Researcher: A lone aromatic residue, a phenylalanine, sits among the leucines and glutamines of this mostly helical site on prefoldin subunit beta.

The target sequence is: MENIPPKVQNQLAMLQQMQQQLQTVVSQKGQYELTIREARRAVEDLADVPEDAAVFMNVGSVMMQKSKEQVLASLNERIETLELRVKSLEKQEKALQGRFEQLSSQIRGALEGKQQPPGPA

The starting 90-residue minibinder is: DMNLVKLWLAFNAILYAMLIKDLEDEEEKKEAFKQFVKFLASLLGVPYEPPSDEEFYEFLKNIDEIIDKLDELHKELREKVEAERAAAAQ

Computed backbone of the complex, before any changes:
Amino acid sequence: MENIPPKVQNQLAMLQQMQQQLQTVVSQKGQYELTIREARRAVEDLADVPEDAAVFMNVGSVMMQKSKEQVLASLNERIETLELRVKSLEKQEKALQGRFEQLSSQIRGALEGKQQPPGPA
Amino acid sequence: DMNLVKLWLAFNAILYAMLIKDLEDEEEKKEAFKQFVKFLASLLGVPYEPPSDEEFYEFLKNIDEIIDKLDELHKELREKVEAERAAAAQ
Repeated sequence: MENIPPKVQNQLAMLQQMQQQLQTVVSQKGQYELTIREARRAVEDLADVPEDAAVFMNVGSVMMQKSKEQVLASLNERIETLELRVKSLEKQEKALQGRFEQLSSQIRGALEGKQQPPGPA
Repeated sequence: DMNLVKLWLAFNAILYAMLIKDLEDEEEKKEAFKQFVKFLASLLGVPYEPPSDEEFYEFLKNIDEIIDKLDELHKELREKVEAERAAAAQ
């Protein structure tokens, strides 16, 4: 009698779904973190630019002159927005990790219990 | 982060290998093997390719050794994740 109970089969399917969710969350977080790093690098590079210098940025397909202050404000707002999204994804990641670990332990225990070792004499 | 994803993938591969050992029906074993190969492909960073019957039978022949190697990889990945968390705490 080595058939897997239907509950364990359902738990394995749920585990696979949670793994896919984790991959999505990690990928999205990585993309936002990269964009944050690039925006912060731009802020750092602007520190050497004089306050009265003309700065140009693309707004859609249009290159527009903006003040250093305007560009910094735009970059900092984008960083703040993306940081909030990263924090939300970190909460999702932690929740998925906790649920995954509990379910994985239950499934592995059930499967190991079905594989009886030979009885030693 | 990527070591954490790899850790989860390795554990899923182990669970599906153990499931394949426990199943009695060959067609069910082959279906579970497709999932095992998907997890293994993701773990190695390569595209999934549907496995052949030849690959399936080779896997069955070596399944205990494969589980042992995956358990060792899982342990190594767990140590890396813990080391990364310790470094981040400093």

How should I read the comparisons?

Modeller: As plausible but untested, since structures and outcomes alike are computed rather than measured. Each trial mutates the current lead, initially the starting binder, which has no reliable placement on the target.

Researcher: What does L19W do in the binder's first helix?

Modeller: It is predicted to impair binding. Neither version docks convincingly, so contacts cannot say why.

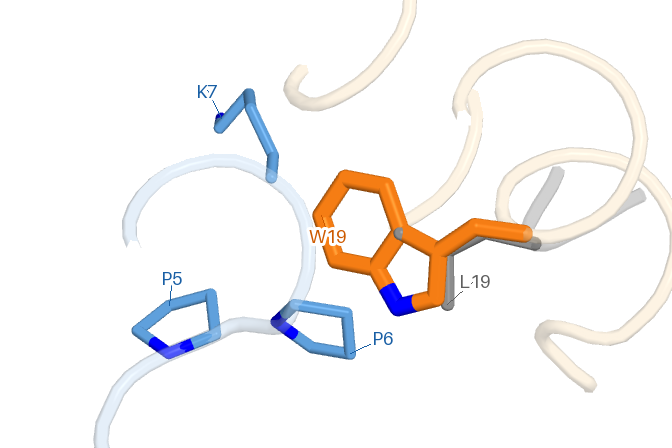
L19W, binders superimposed, with the old side chain gray, the new one orange and target P5, P6 and K7 blue. Dashes in these pictures mark polar contacts in a single prediction; some don't hold up in repeat predictions, and the text doesn't count them.

Researcher: And L15M, a turn earlier?

Modeller: That variant is predicted to bind more weakly. Methionine is still hydrophobic, though more flexible, and the placement stays uncertain.

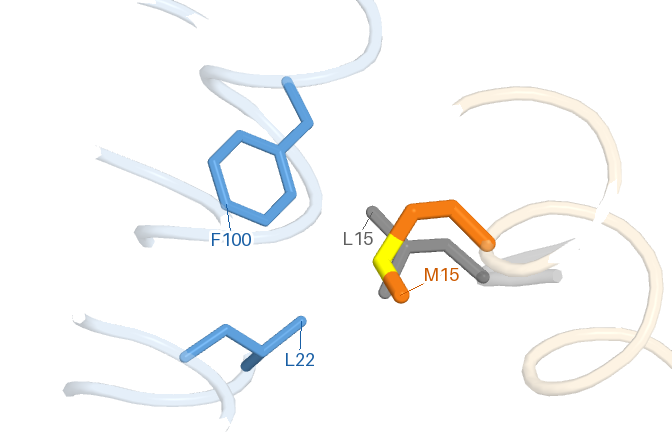
L15M with target L22 and F100, binders superimposed.

Researcher: What about W8K, in the same helix?

Modeller: It is predicted to destabilize the complex. An aromatic ring gives way to a charged chain, with no trustworthy pose to interpret.

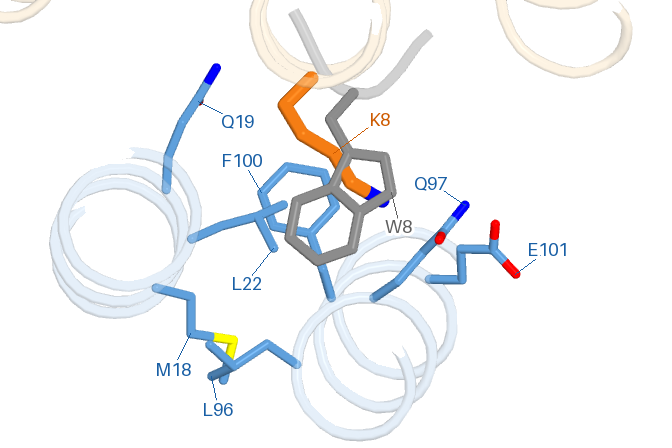
W8K with target Q19, L22, Q97 and F100.

Researcher: Suppose F11S, M18Q, E24F and Q35Y come together?

Modeller: They are predicted to impair binding. They span the first helix, the following loop and the second helix, and none can be blamed individually.

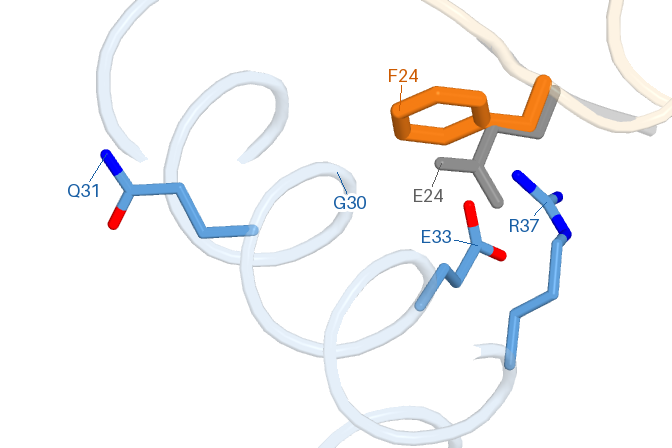
E24F with target Q31, E33 and R37, binders superimposed.

Researcher: And D1I, M18N, K21M and D71E?

Modeller: Weaker binding is predicted. These mutations at the amino terminus and in the first and third helices leave the docking unresolved. The start remains the current lead.

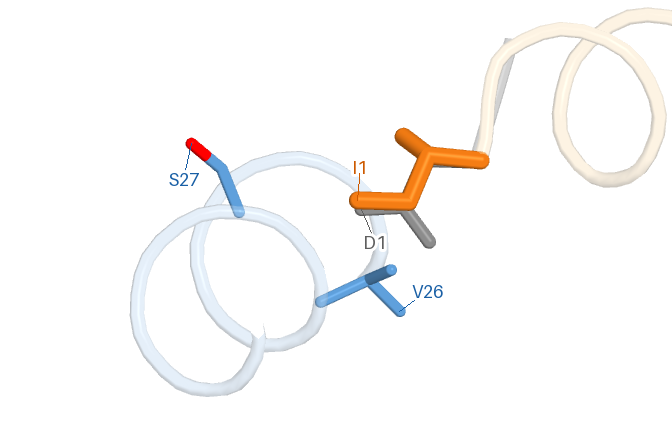
D1I with target V26 and S27, binders superimposed.

Researcher: What happens with D22K, at the end of the first helix?

Modeller: It is predicted to stabilize the complex greatly, and is carried forward. A well-defined pose appears, with binder K22 against target I4 and L111. Lysine's long hydrocarbon stem plausibly suits those hydrophobic residues better than a short carboxylate does, and reversing the charge may help near target E2.

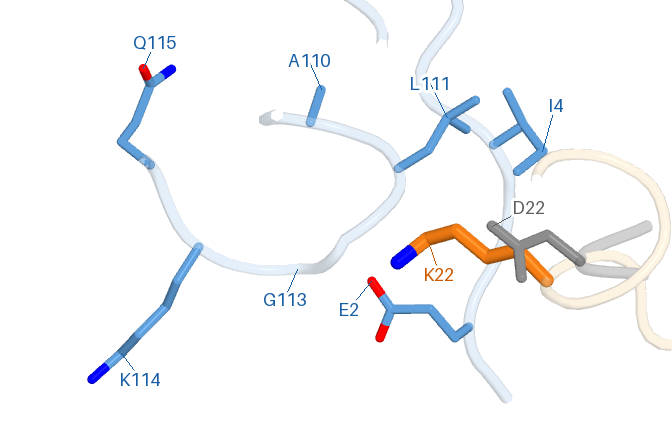
D22K with target E2, I4 and L111.

Researcher: From there, how do L4R, Y16T, M18Y and L19R fare?

Modeller: The variant is predicted to bind far more weakly. In the current lead, binder L4 meets target L22 and E93, while binder Y16 hydrogen-bonds to target Q16. Binder M18 and L19 together cover target I4, L12, R108, L111 and E112. With the mutations, the defined pose is lost. Arginines in hydrophobic contacts are a plausible cause, though neither is isolated.

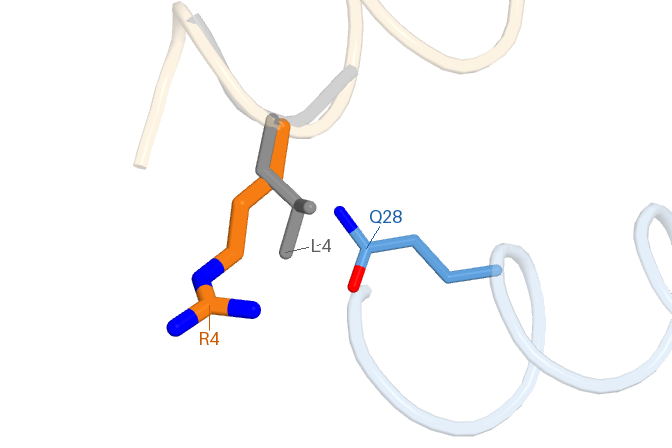
L4R with target Q28, binders superimposed.

Researcher: What about V5I, P47E, D71E and V81I?

Modeller: They are predicted to impair binding, with some doubt. Binder position 5 keeps target V26 but trades Q23 for L22. Binder E71 preserves the salt bridge to target R108, and positions 47 and 81 make no lasting contact. Nothing there clearly explains a loss.

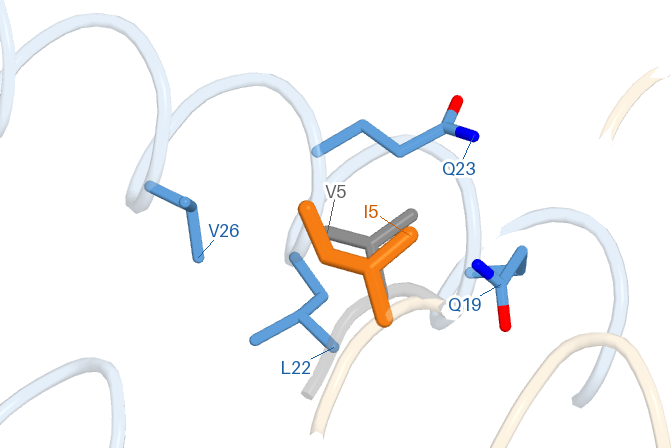
V5I with target L22, Q23 and V26.

Researcher: And K22L?

Modeller: Leucine is predicted to destabilize the complex. It keeps target I4 and L111, reaches K114 and Q115, and adds a backbone hydrogen bond with target N3, while binder Y16 loses its hydrogen bond to target Q16. Extra contact need not help, and lysine's charge may matter alongside its stem.

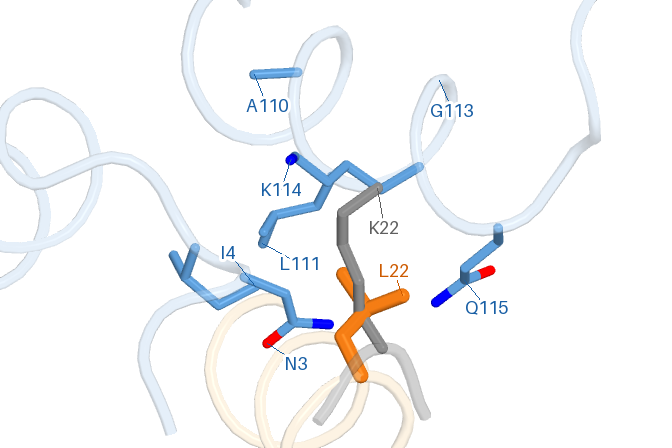
K22L with target N3, I4, L111, K114 and Q115.

Researcher: What does F39T do in the second helix?

Modeller: Predicted binding is essentially unchanged. Binder F39 rests on target Q16, and threonine gives that up. Binder Y16 now leans on that glutamine, perhaps compensating.

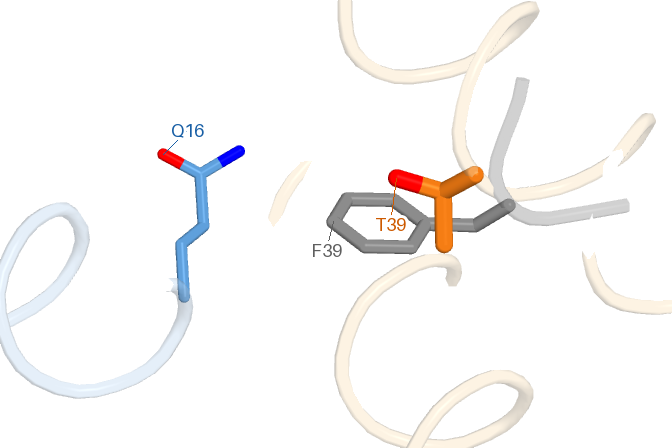
F39T with target Q16.

Researcher: How about W8Q?

Modeller: The complex is predicted to be about as stable. Glutamine retains tryptophan's contacts with target Q19, L22 and F100, though not Q97, and binder N12 and Y16 lose hydrogen bonds. Binder K22 gains one to the backbone of target A110. The large ring seems dispensable in this background.

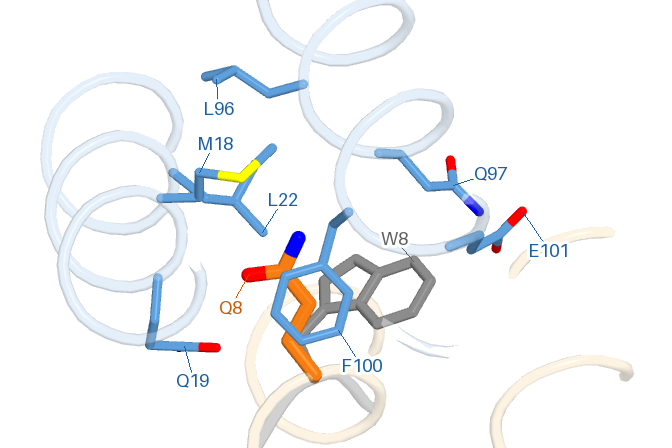
W8Q with target Q19, L22, Q97 and F100.

Researcher: And E24S, in the loop after the first helix?

Modeller: It makes little difference to predicted binding. The glutamate has no persistent partner, and serine only grazes target N3.

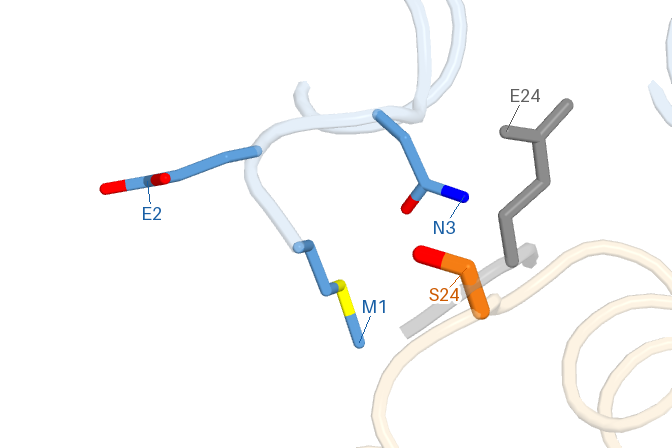
E24S with target M1, E2 and N3.

Researcher: What comes of V5Y, L15M, K22W and R78W?

Modeller: They are predicted to destabilize the complex severely. Beforehand, binder V5 touches target Q23 and V26, binder L15 touches target I107 and R108, and binder K22 touches target I4 and L111, while binder R78 has no regular partner. Afterwards, no reliable pose remains. The bulky rings may crowd the interface, but their separate effects are unknown.

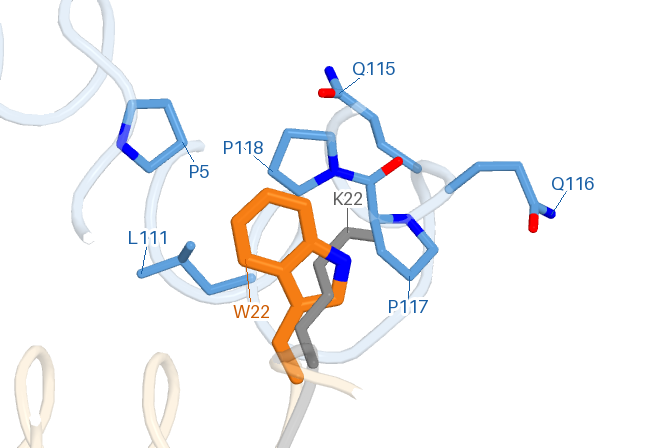
K22W with target P5, L111 and Q115, binders superimposed.

Researcher: What about L23Y, in the loop?

Modeller: This variant is predicted to bind more weakly. Either side chain lies against target I4, but with tyrosine, binder E24 sits near target E2 and binder N12 loses its hydrogen bond to target Q19. The cost may be indirect, including repulsion between the glutamates.

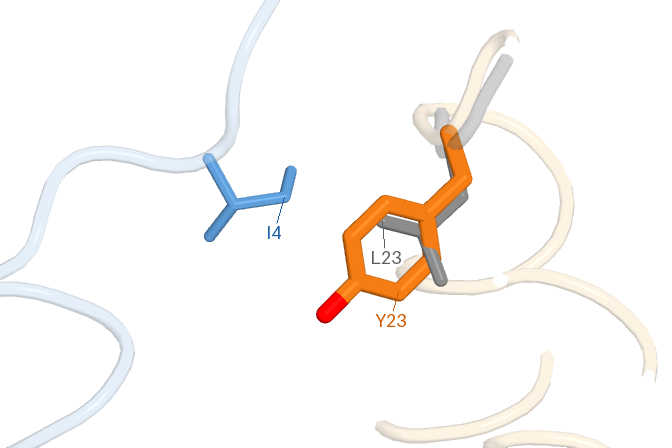
L23Y with target I4.

Researcher: And E24H next door?

Modeller: Histidine is predicted to impair binding. It brushes target N3 where glutamate had no stable contact, and binder R85 even gains a salt bridge to target E93. The contacts do not explain this result.

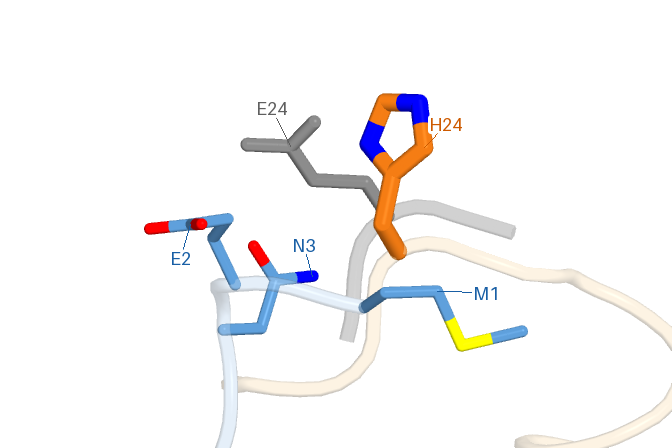
E24H with target M1, E2 and N3.

Researcher: What does F11E do, midway along the first helix?

Modeller: The variant is predicted to bind far more tightly, and becomes the current lead. Glutamate keeps phenylalanine's packing against target F100 and S104, adding a hydrogen bond to S104 and a salt bridge to R108. That arginine parts from binder M18 and D71. The likely lesson is that a spot beside an aromatic residue can favor a charged side chain when polar partners are within reach.

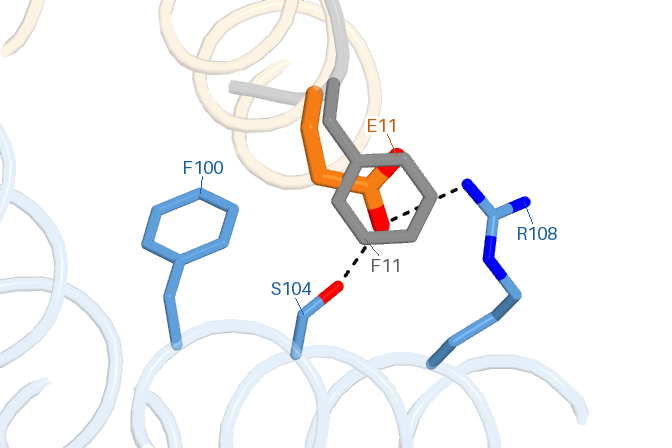
F11E with target F100, S104 and R108.

Researcher: And D1S, N12I, E24S and D71E together?

Modeller: They are predicted to improve binding slightly, and are kept. Binder I12 trades asparagine's hydrogen bond to target Q19 for packing against target L15, Q19 and F100. Binder S24 removes a negative charge near target E2 and hydrogen-bonds to target N3. Binder E71 regains the salt bridge to target R108, while binder S1 stays marginal. Any of these might contribute, although E24S alone was neutral earlier.

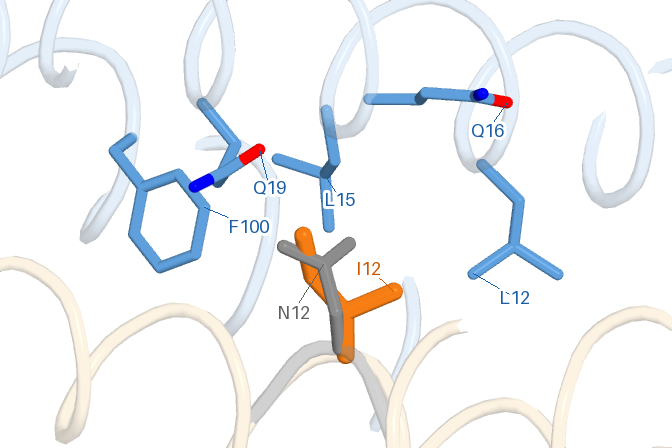
N12I with target L15, Q19 and F100.

Researcher: Which design ranks best overall?

Modeller: That one, carrying D1S, F11E, N12I, D22K, E24S and D71E. It is predicted to bind far more tightly than the start, in a well-defined pose.

Its sequence is: SMNLVKLWLAEIAILYAMLIKKLSDEEEKKEAFKQFVKFLASLLGVPYEPPSDEEFYEFLKNIDEIIDKLEELHKELREKVEAERAAAAQ

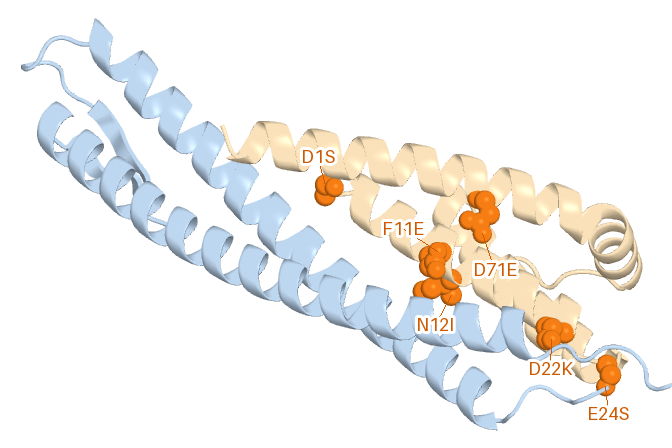
The final complex, with the target pale blue, the binder pale orange and side chains differing from the start as orange spheres.

Researcher: So what does this target want from a binder?

Modeller: The predictions favor a largely hydrophobic first-helix face with carefully placed charges. The clearest preferences are lysine at binder position 22, beside target L111, and glutamate at binder position 11, reaching target S104 and R108.

Around them, binder L4, V5, W8 and I12 cover the patch around target L22 and F100, with glutamine tolerated at position 8. Binder L15, M18, L19 and L23 cover target I4, L12, I107 and L111. With less direct support, the predictions favor a small polar residue at binder position 24 and third-helix salt bridges, from binder E71 to target R108 and from binder R85 to target E93.

They disfavor aspartate or leucine at binder position 22, tyrosine at 23, histidine at 24, and combinations that put arginines or bulky rings in place of the first helix's aliphatic contacts.